# Substitutions in a minibinder against MazF

The target, the mRNA interferase MazF from Fastidiosibacteraceae: MIKYLKNSGVYLANLNPNKGSEIGKKRPVIVLTHQSFLDNDISPIFICPLSTQSYDKNQILHVKITERDYLQQDSFALPEQCRSISMTRLEPTLITSITDKERQEIFSKLDLLIGFKENITNF

The starting design, a 67-residue minibinder: SMSNLTPEEKRELMAALLRRLAEIQREMERLEREGAPEEEQERVAAAQSLAMAYFWLAFFYYEELLQ

Computed backbone of the complex, before any changes:
């Protein structure tokens, strides 16, 4: 049976080939696209990659996701690496789900990174 | 802030963001069809990711108000 993607779900994604300063590899990603879009197979989807490392210049932006379910190590969401990908890059097995608090923090860091609140009035 | 927008203003913002995403998607498809240089395709892909970030942030803030 085909598994449906879940908002806030973590899936293994093939991020190769990567472009520019994007991180690549096959790694866990958090699906941030709203469920109604996922249920209608709308692509591309918006994702936030995970890494087990958080010792770079962007550390202030990273959100800790503790190990749980099939996520076998404490990891960090990397809002500076959020991007659109085809949903075909995802393996369908749900690894875990992040909490509402974790999702809210990721969006808060993304807001800070791109200056959303300051820039949106100029759109 | 998003909390100061009327429902009509929020709809207009979301519509504008969706139009922007559609424009970028068409540009990406055109560049892929034409076999444009990888660097040019990368720039448009980065623009798509940024536009998606704006859209989903607006949706995230607006979602609370739609309930």
């Amino acid at each position: 049976m085909i598994k449906y993607l879940k908002n806030s779900g973590v899936y293994l994604a093939n991020l190769n080939p990567n472009k520019g300063s994007e991180i690549g590899k096959k790694r866990p990603v958090i699906v941030l696209t709203h469920q109604s879009f996922l249920d209608n197979d709308i692509s591309p989807i918006f994702i936030c990659p995970l890494s087990t490392q958080s010792y770079d210049k962007n550390q202030i932006l990273h959100v800790k996701i503790t190990e749980r379910d099939y996520l076998q190590q404490d990891s960090f969401a990397l809002p500076e690496q959020c991007r659109s990908i085809s949903m075909t890059r995802l393996e369908p097995t749900l690894i875990t789900s992040i909490t509402d608090k974790e999702r809210q923090e990721i969006f808060s860091k993304l807001d800070l990174l791109i200056g959303f609140k300051e820039n949106i009035t100029n759109f | 802030s998003m909390s100061n927008l009327t429902p009509e203003e929020k709809r207009e913002l979301m519509a504008a963001l969706l139009r922007r995403l559609a424009e970028i998607q068409r540009e990406m498809e055109r560049l892929e069809r034409e076999g444009a240089p990888e660097e040019e395709q990368e720039r448009v892909a980065a623009a798509q990711s940024l536009a998606m970030a704006y859209f989903w942030l607006a949706f995230f803030y607006y979602e609370e108000l739609l309930q």

The site on MazF combined a hydrophobic surface (Phe37, Phe46, Phe107, Leu110, Ile114, Phe116, Ile120) with polar residues such as His34, Arg83, Ser84, Asp111 and Lys117. The binder met it mainly through its second helix. All structures and changes in binding described here were computed, and none was measured. Substitutions always refer to the binder, and each candidate was made from, and compared with, the best design so far.

## p.Asn4Asp/p.Leu18Met/p.Tyr54Lys

This candidate was predicted to be harmless. Binder Tyr54 had hydrogen-bonded to target Asn119 and the Ile114 backbone, while Lys54 kept only a contact with Phe116. Positions 4 and 18 stayed clear of MazF. The tyrosine's bonds seemed dispensable in this combination, but the starting design was retained.

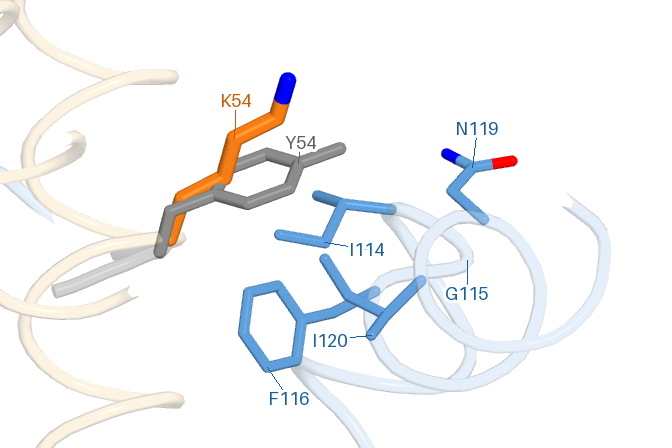
Position 54 in p.Tyr54Lys near target Ile114, Phe116 and Asn119, with the old side chain gray, the new one orange and target residues blue. Throughout, dashed lines are the polar contacts of just the one model drawn; some don't hold up in repeat predictions, and the text doesn't count them.

## p.Leu13Val/p.Phe55Asn

The pair was expected to hurt badly, and no reliable complex emerged. In the first helix, Leu13 had touched target Ile120; in the second, Phe55 had rested against target Phe37. Both replacements offered less hydrophobic surface, and either could have been responsible.

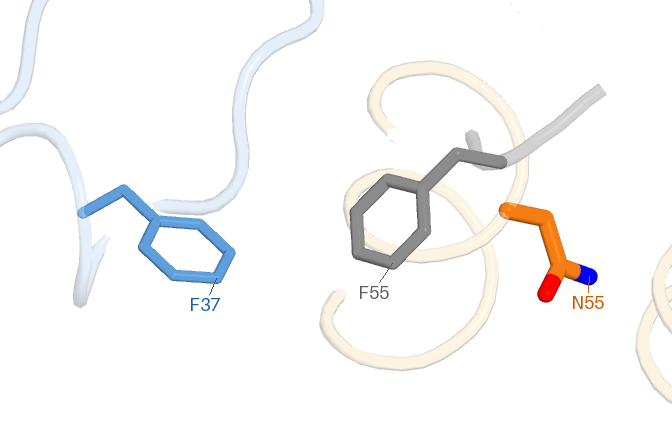
The p.Phe55Asn substitution beside target Phe37.

## p.Tyr61Leu

Leucine here was predicted to weaken binding, leaving the binder's placement uncertain. Tyr61 had hydrogen-bonded to target Asp111 and lain against Phe116 and Lys117. Leucine has neither a hydroxyl nor an aromatic ring, so this position probably depended on one or both.

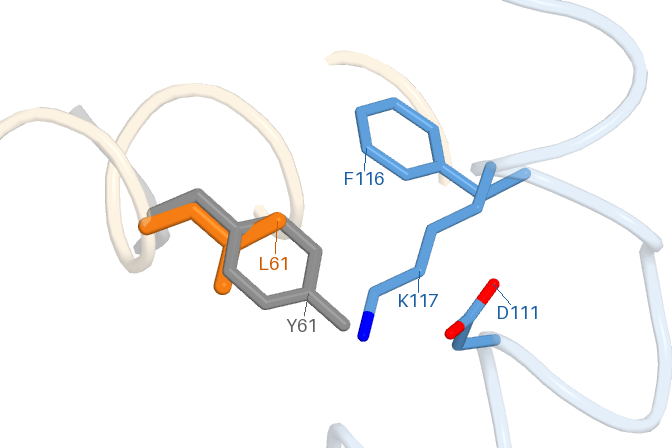
The p.Tyr61Leu substitution with target Asp111, Phe116 and Lys117.

## p.Leu17Ile

This first-helix substitution was predicted to be harmful. Leu17 had met target Phe123, whereas Ile17 only grazed Ile120. Farther away, binder Ser49 lost its contacts with target Arg83 and Ser84, suggesting that moving a side-chain branch closer to the backbone had shifted the binder's fit.

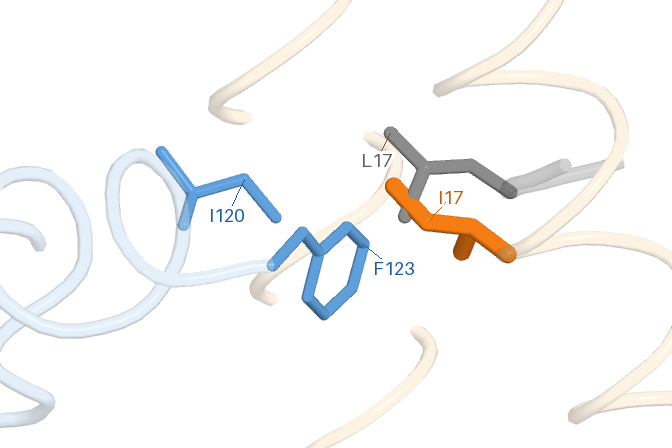
The p.Leu17Ile substitution near target Ile120 and Phe123.

## p.Leu50Val/p.Ala58Tyr

The candidate was predicted to bind far more weakly and could not be placed with confidence. Leu50 had contacted target Ile114, and Ala58 target Phe116. Valine may have fallen short, or tyrosine may have crowded a space suited to a methyl group.

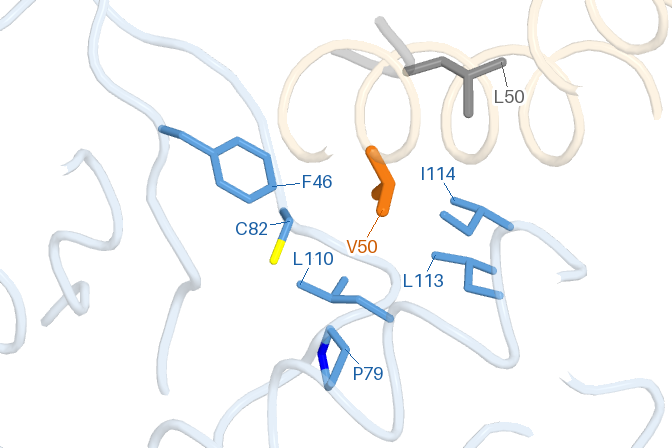
The p.Leu50Val substitution among target Phe46, Leu110, Leu113 and Ile114.

## p.Tyr54Lys/p.Phe59Gln

These substitutions were expected to hurt, and the binding geometry became uncertain. Lys54 had been tolerated earlier, so suspicion fell on replacing Phe59, which had lain against target His34 and Phe37. Polar glutamine may have suited those rings poorly, though it was not tested alone.

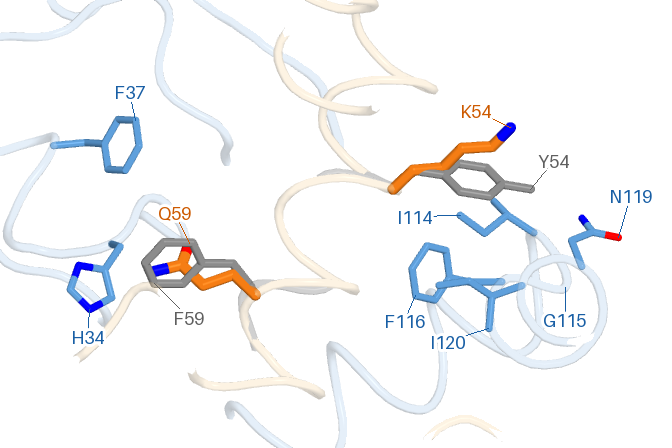
The p.Tyr54Lys/p.Phe59Gln pair with target His34, Phe37, Ile114 and Phe116.

## p.Tyr54Lys/p.Trp56His/p.Phe59Met

This combination was predicted to strengthen binding and became the best design so far. Lys54 again touched target Phe116. His56 kept the tryptophan's contacts with target Thr33, Phe46 and Phe107 but gave up His34 and Phe37, while Met59 remained against His34.

Elsewhere, binder Leu5 reached target Ile120, and binder Met52 moved from target Pro44 to Ile45. Smaller or more flexible side chains may have let the helix settle differently, but no single substitution could be credited.

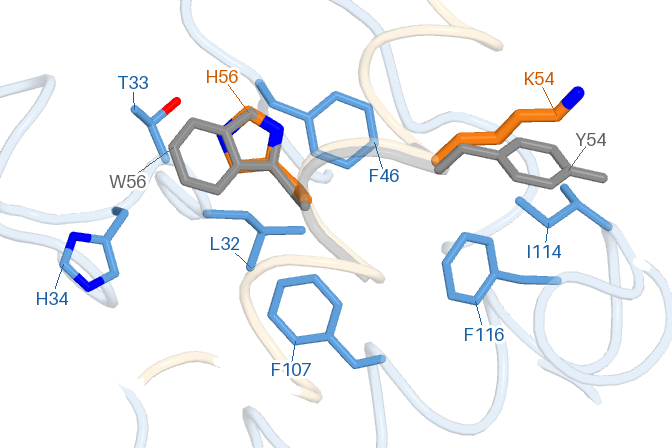
The p.Trp56His and p.Tyr54Lys substitutions with target Thr33, Phe46, Phe107 and Phe116.

## p.Leu66Asn

Asparagine near the binder's C terminus was predicted to be harmless. Neither side chain engaged MazF consistently, which probably explained the tolerance. Leu66 was kept.

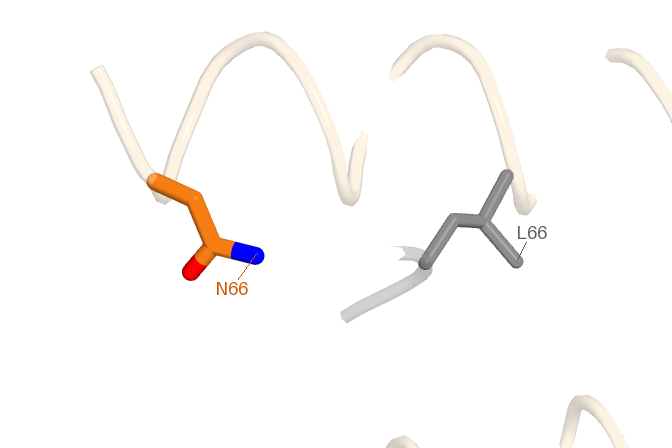
The p.Leu66Asn substitution, with the old binder overlaid on the new pose and no target residue close enough to draw.

## p.Leu66Glu

Glutamate was likewise expected to leave binding about the same. Like leucine, it found no lasting partner on the target, so its charge apparently mattered little. It was not adopted.

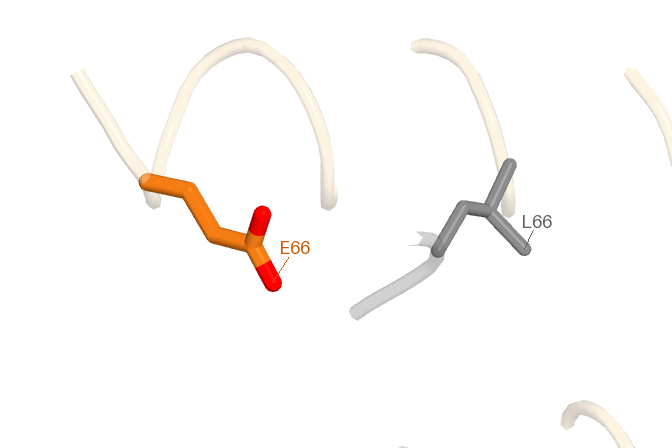
The p.Leu66Glu substitution, with the old binder superimposed on the new pose and no target residue near enough to show.

## p.Ser49Asp

Aspartate was predicted to help and was carried forward. Ser49, in the second helix, had touched target Arg83 and hydrogen-bonded to the Ser84 backbone. Asp49 preserved both interactions and added a hydrogen bond to the Ser84 side chain, the likely source of the gain. Its negative charge may also have suited the neighboring arginine, although no salt bridge appeared.

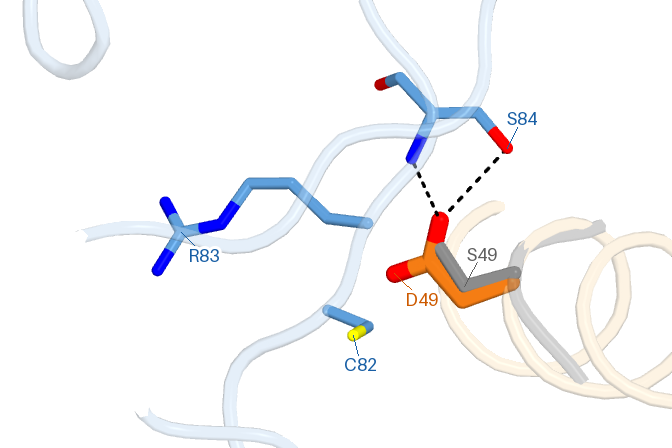
The p.Ser49Asp substitution beside target Cys82, Arg83 and Ser84.

## p.Met2Ile/p.Ala53Leu

Together these were predicted to weaken binding. Ile2 met target Phe116, where Met2 had only brushed Lys117 and Thr121. Leu53 kept alanine's contacts with target Phe46 and Leu110 and reached Ile114, but binder Leu50 lost its own contact there. The larger side chain may have displaced its neighbor.

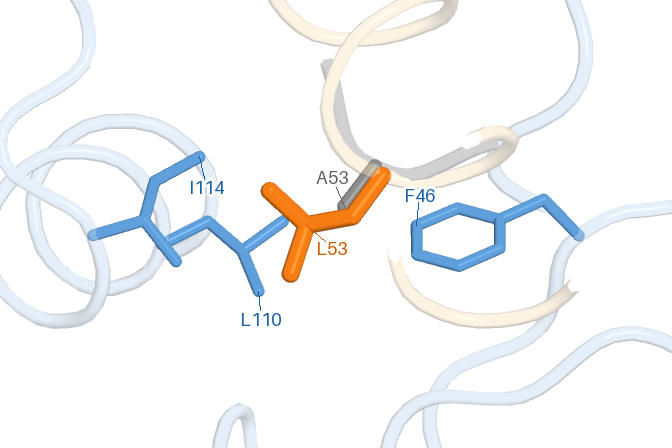
The p.Ala53Leu substitution with target Phe46, Leu110 and Ile114.

## p.Leu18Met/p.Glu38Pro/p.Leu50Met

This candidate was predicted to bind about as tightly and was set aside. Positions 18 and 38 remained outside the interface. Met50 preserved leucine's contact with target Ile114, suggesting that another long hydrophobic side chain could do the same job.

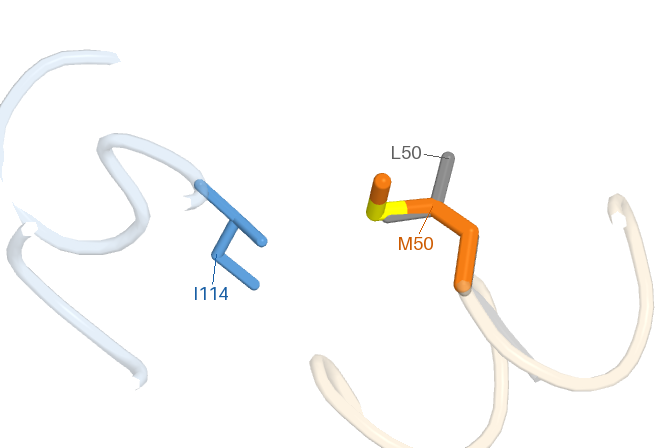
The p.Leu50Met substitution beside target Ile114.

## p.Ala53Lys/p.Leu57Lys/p.Phe60Thr

These changes were predicted to be very harmful, with no dependable arrangement of the complex. Ala53 had faced target Phe46 and Leu110, Leu57 had nestled among Phe107, Leu110, Ile114 and Phe116, and Phe60 had covered Arg103, Gln104 and Phe107. Burying lysines in such hydrophobic surroundings was probably costly, and threonine removed an aromatic surface as well.

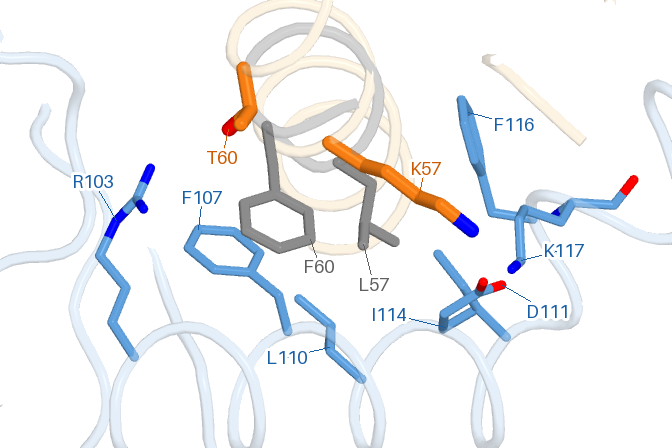
The p.Leu57Lys and p.Phe60Thr substitutions, overlaid on the earlier design's pose, with target Phe107, Leu110, Ile114 and Phe116.

## p.Asn4Asp/p.Lys10Tyr

The pair was predicted to strengthen binding greatly and became the best design so far. Neither original residue had engaged MazF. Now Asp4, in the N-terminal loop, formed a salt bridge with target Lys117, and Tyr10, in the first helix, rested on target Ile120. Binder Leu13 also reached target Phe116, while binder Glu63 exchanged a salt bridge with target Arg103 for a hydrogen bond to His34.

Asp4 had found no partner in the first candidate, so its salt bridge may have depended on Tyr10 or on the intervening substitutions.

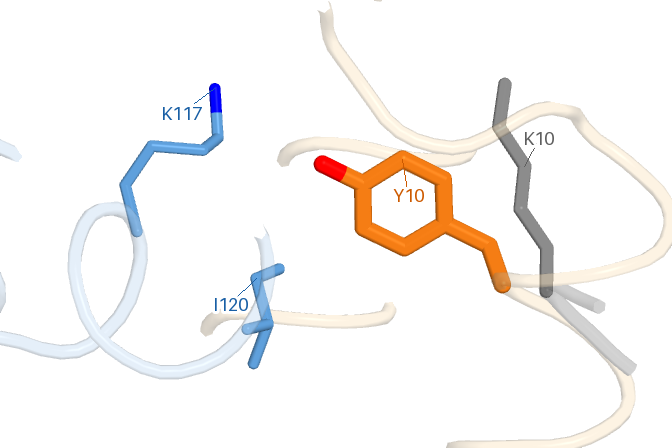
The p.Lys10Tyr substitution near target Lys117 and Ile120.

## p.Phe60Leu

Leucine was predicted to be harmless here. It lost phenylalanine's contact with target Gln104 but still met Phe107, suggesting that hydrophobic cover mattered more than aromaticity. Phe60 stayed.

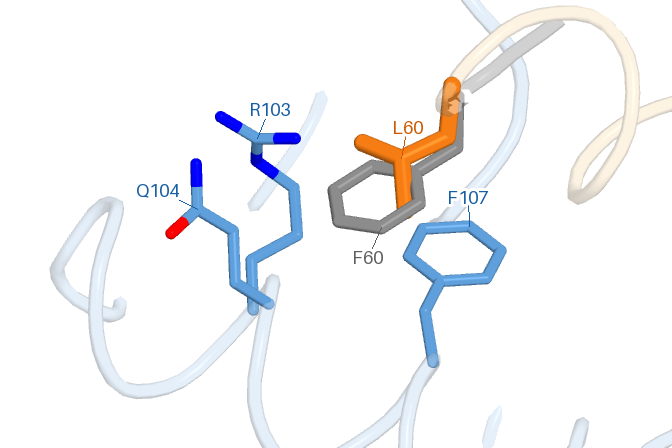
The p.Phe60Leu substitution with target Arg103, Gln104 and Phe107.

## p.Val44Ala/p.Ala51Val/p.His56Tyr

The trio was expected neither to help nor to hurt, and was not kept. Positions 44 and 51 stayed off the target. Tyr56 retained histidine's contacts, hydrogen-bonded to target Thr33 and reached His34 and Phe37, while binder Met59 lost a contact with Phe37. A more extensive set of contacts thus brought no predicted gain.

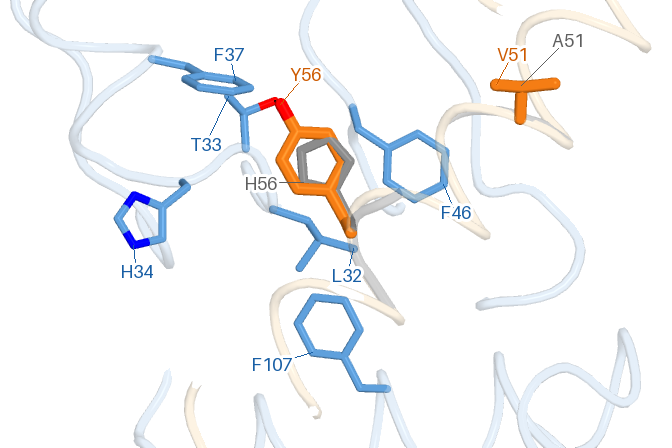
The p.His56Tyr and p.Ala51Val substitutions with target Thr33, His34, Phe37 and Phe46.

## p.Leu5Phe/p.Glu63Lys/p.Glu64Val

This candidate was predicted to bind more weakly. Phe5 kept leucine's contact with target Ile120 and added Thr121, while Val64 gave up a marginal contact with target Gln104. Lys63 still touched target His34 but lacked glutamate's hydrogen bond, a plausible though unisolated cause.

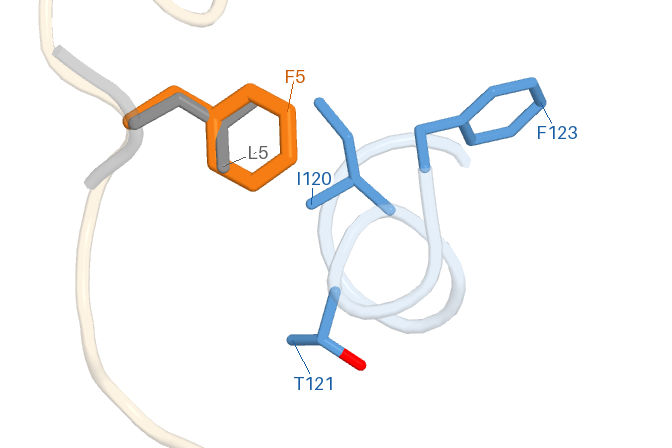
The p.Leu5Phe substitution near target Ile120, Thr121 and Phe123.

## p.Tyr10Arg/p.Ala53Leu/p.Glu63Asp

These substitutions were expected to hurt severely. Arg10 abandoned target Ile120, and the salt bridge from binder Asp4 to target Lys117 disappeared too. Leu53 again reached target Ile114 as binder Leu50 lost it. The shorter Asp63 only skimmed target His34, without a hydrogen bond. Several losses may have added up.

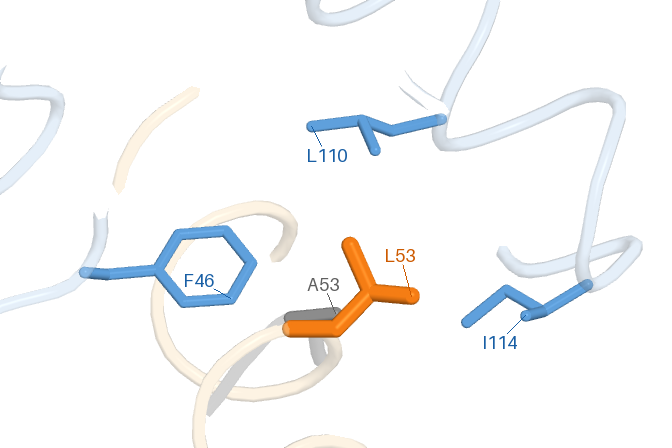
The p.Ala53Leu substitution among target Phe46, Leu110 and Ile114.

## p.Ser1Ile/p.Phe55Tyr/p.Glu63Pro

The combination was predicted to weaken binding sharply. Ile1, like serine, scarcely reached target Thr121 and Asn122, and Tyr55 kept the contact with target Phe37. Pro63 lost the hydrogen bond to target His34. Proline also lacks the backbone NH that a helix uses, making it the likeliest cause, although the others could not be excluded.

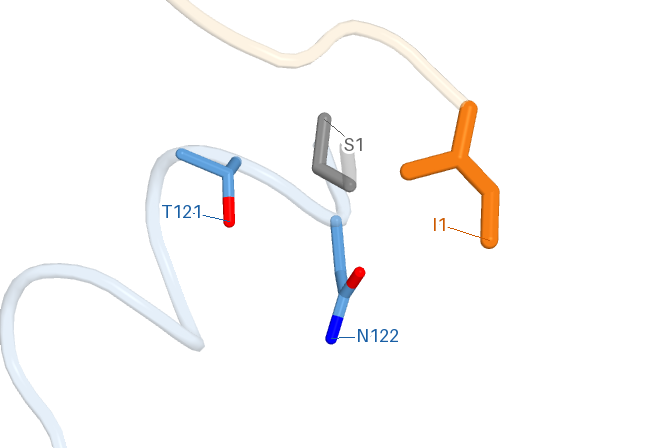
The p.Ser1Ile substitution near target Thr121 and Asn122, with the old binder overlaid on the new pose.

## The final design

The best design overall carried p.Asn4Asp/p.Lys10Tyr/p.Ser49Asp/p.Tyr54Lys/p.Trp56His/p.Phe59Met. It was predicted to bind far more tightly than the starting design, with a confidently modelled interface.

Its sequence: SMSDLTPEEYRELMAALLRRLAEIQREMERLEREGAPEEEQERVAAAQDLAMAKFHLAMFYYEELLQ

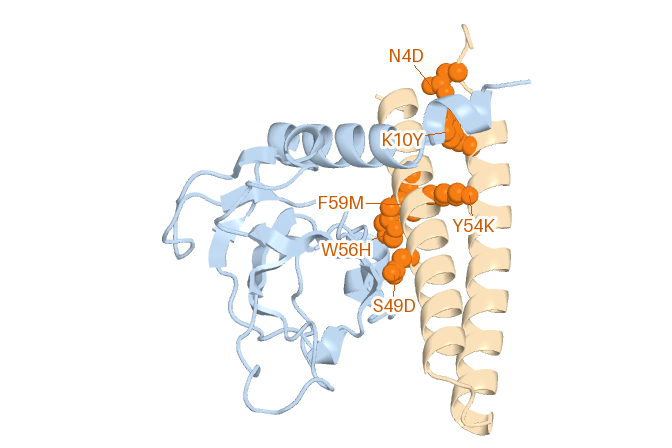
The whole final complex, with MazF pale blue, the binder pale orange and side chains that differ from the start as orange spheres.

## What MazF wanted from a binder

The predictions favored a helix with a hydrophobic center: leucine or methionine at binder position 50, small alanine at 53, leucine at 57 and phenylalanine or leucine at 60. These covered target Phe46, Phe107, Leu110 and Ile114. Binder Phe55 and Met59 covered target Phe37 and His34, while position 56 accepted histidine or tyrosine and position 54 tolerated lysine.

Around that center, the favored polar partners were binder Asp49 for target Ser84, Tyr61 for target Asp111 and Glu63 for target His34. Near the binder's N terminus, Asp4 and Tyr10 together engaged target Lys117 and Ile120. Position 66 was permissive.

The predictions disfavored isoleucine at 17 and leucine at 61, each tested alone. Evidence from combined substitutions also argued against bulk at 53 or 58, charge in the hydrophobic center, polar amides at 55 or 59, and replacing Glu63, especially with proline.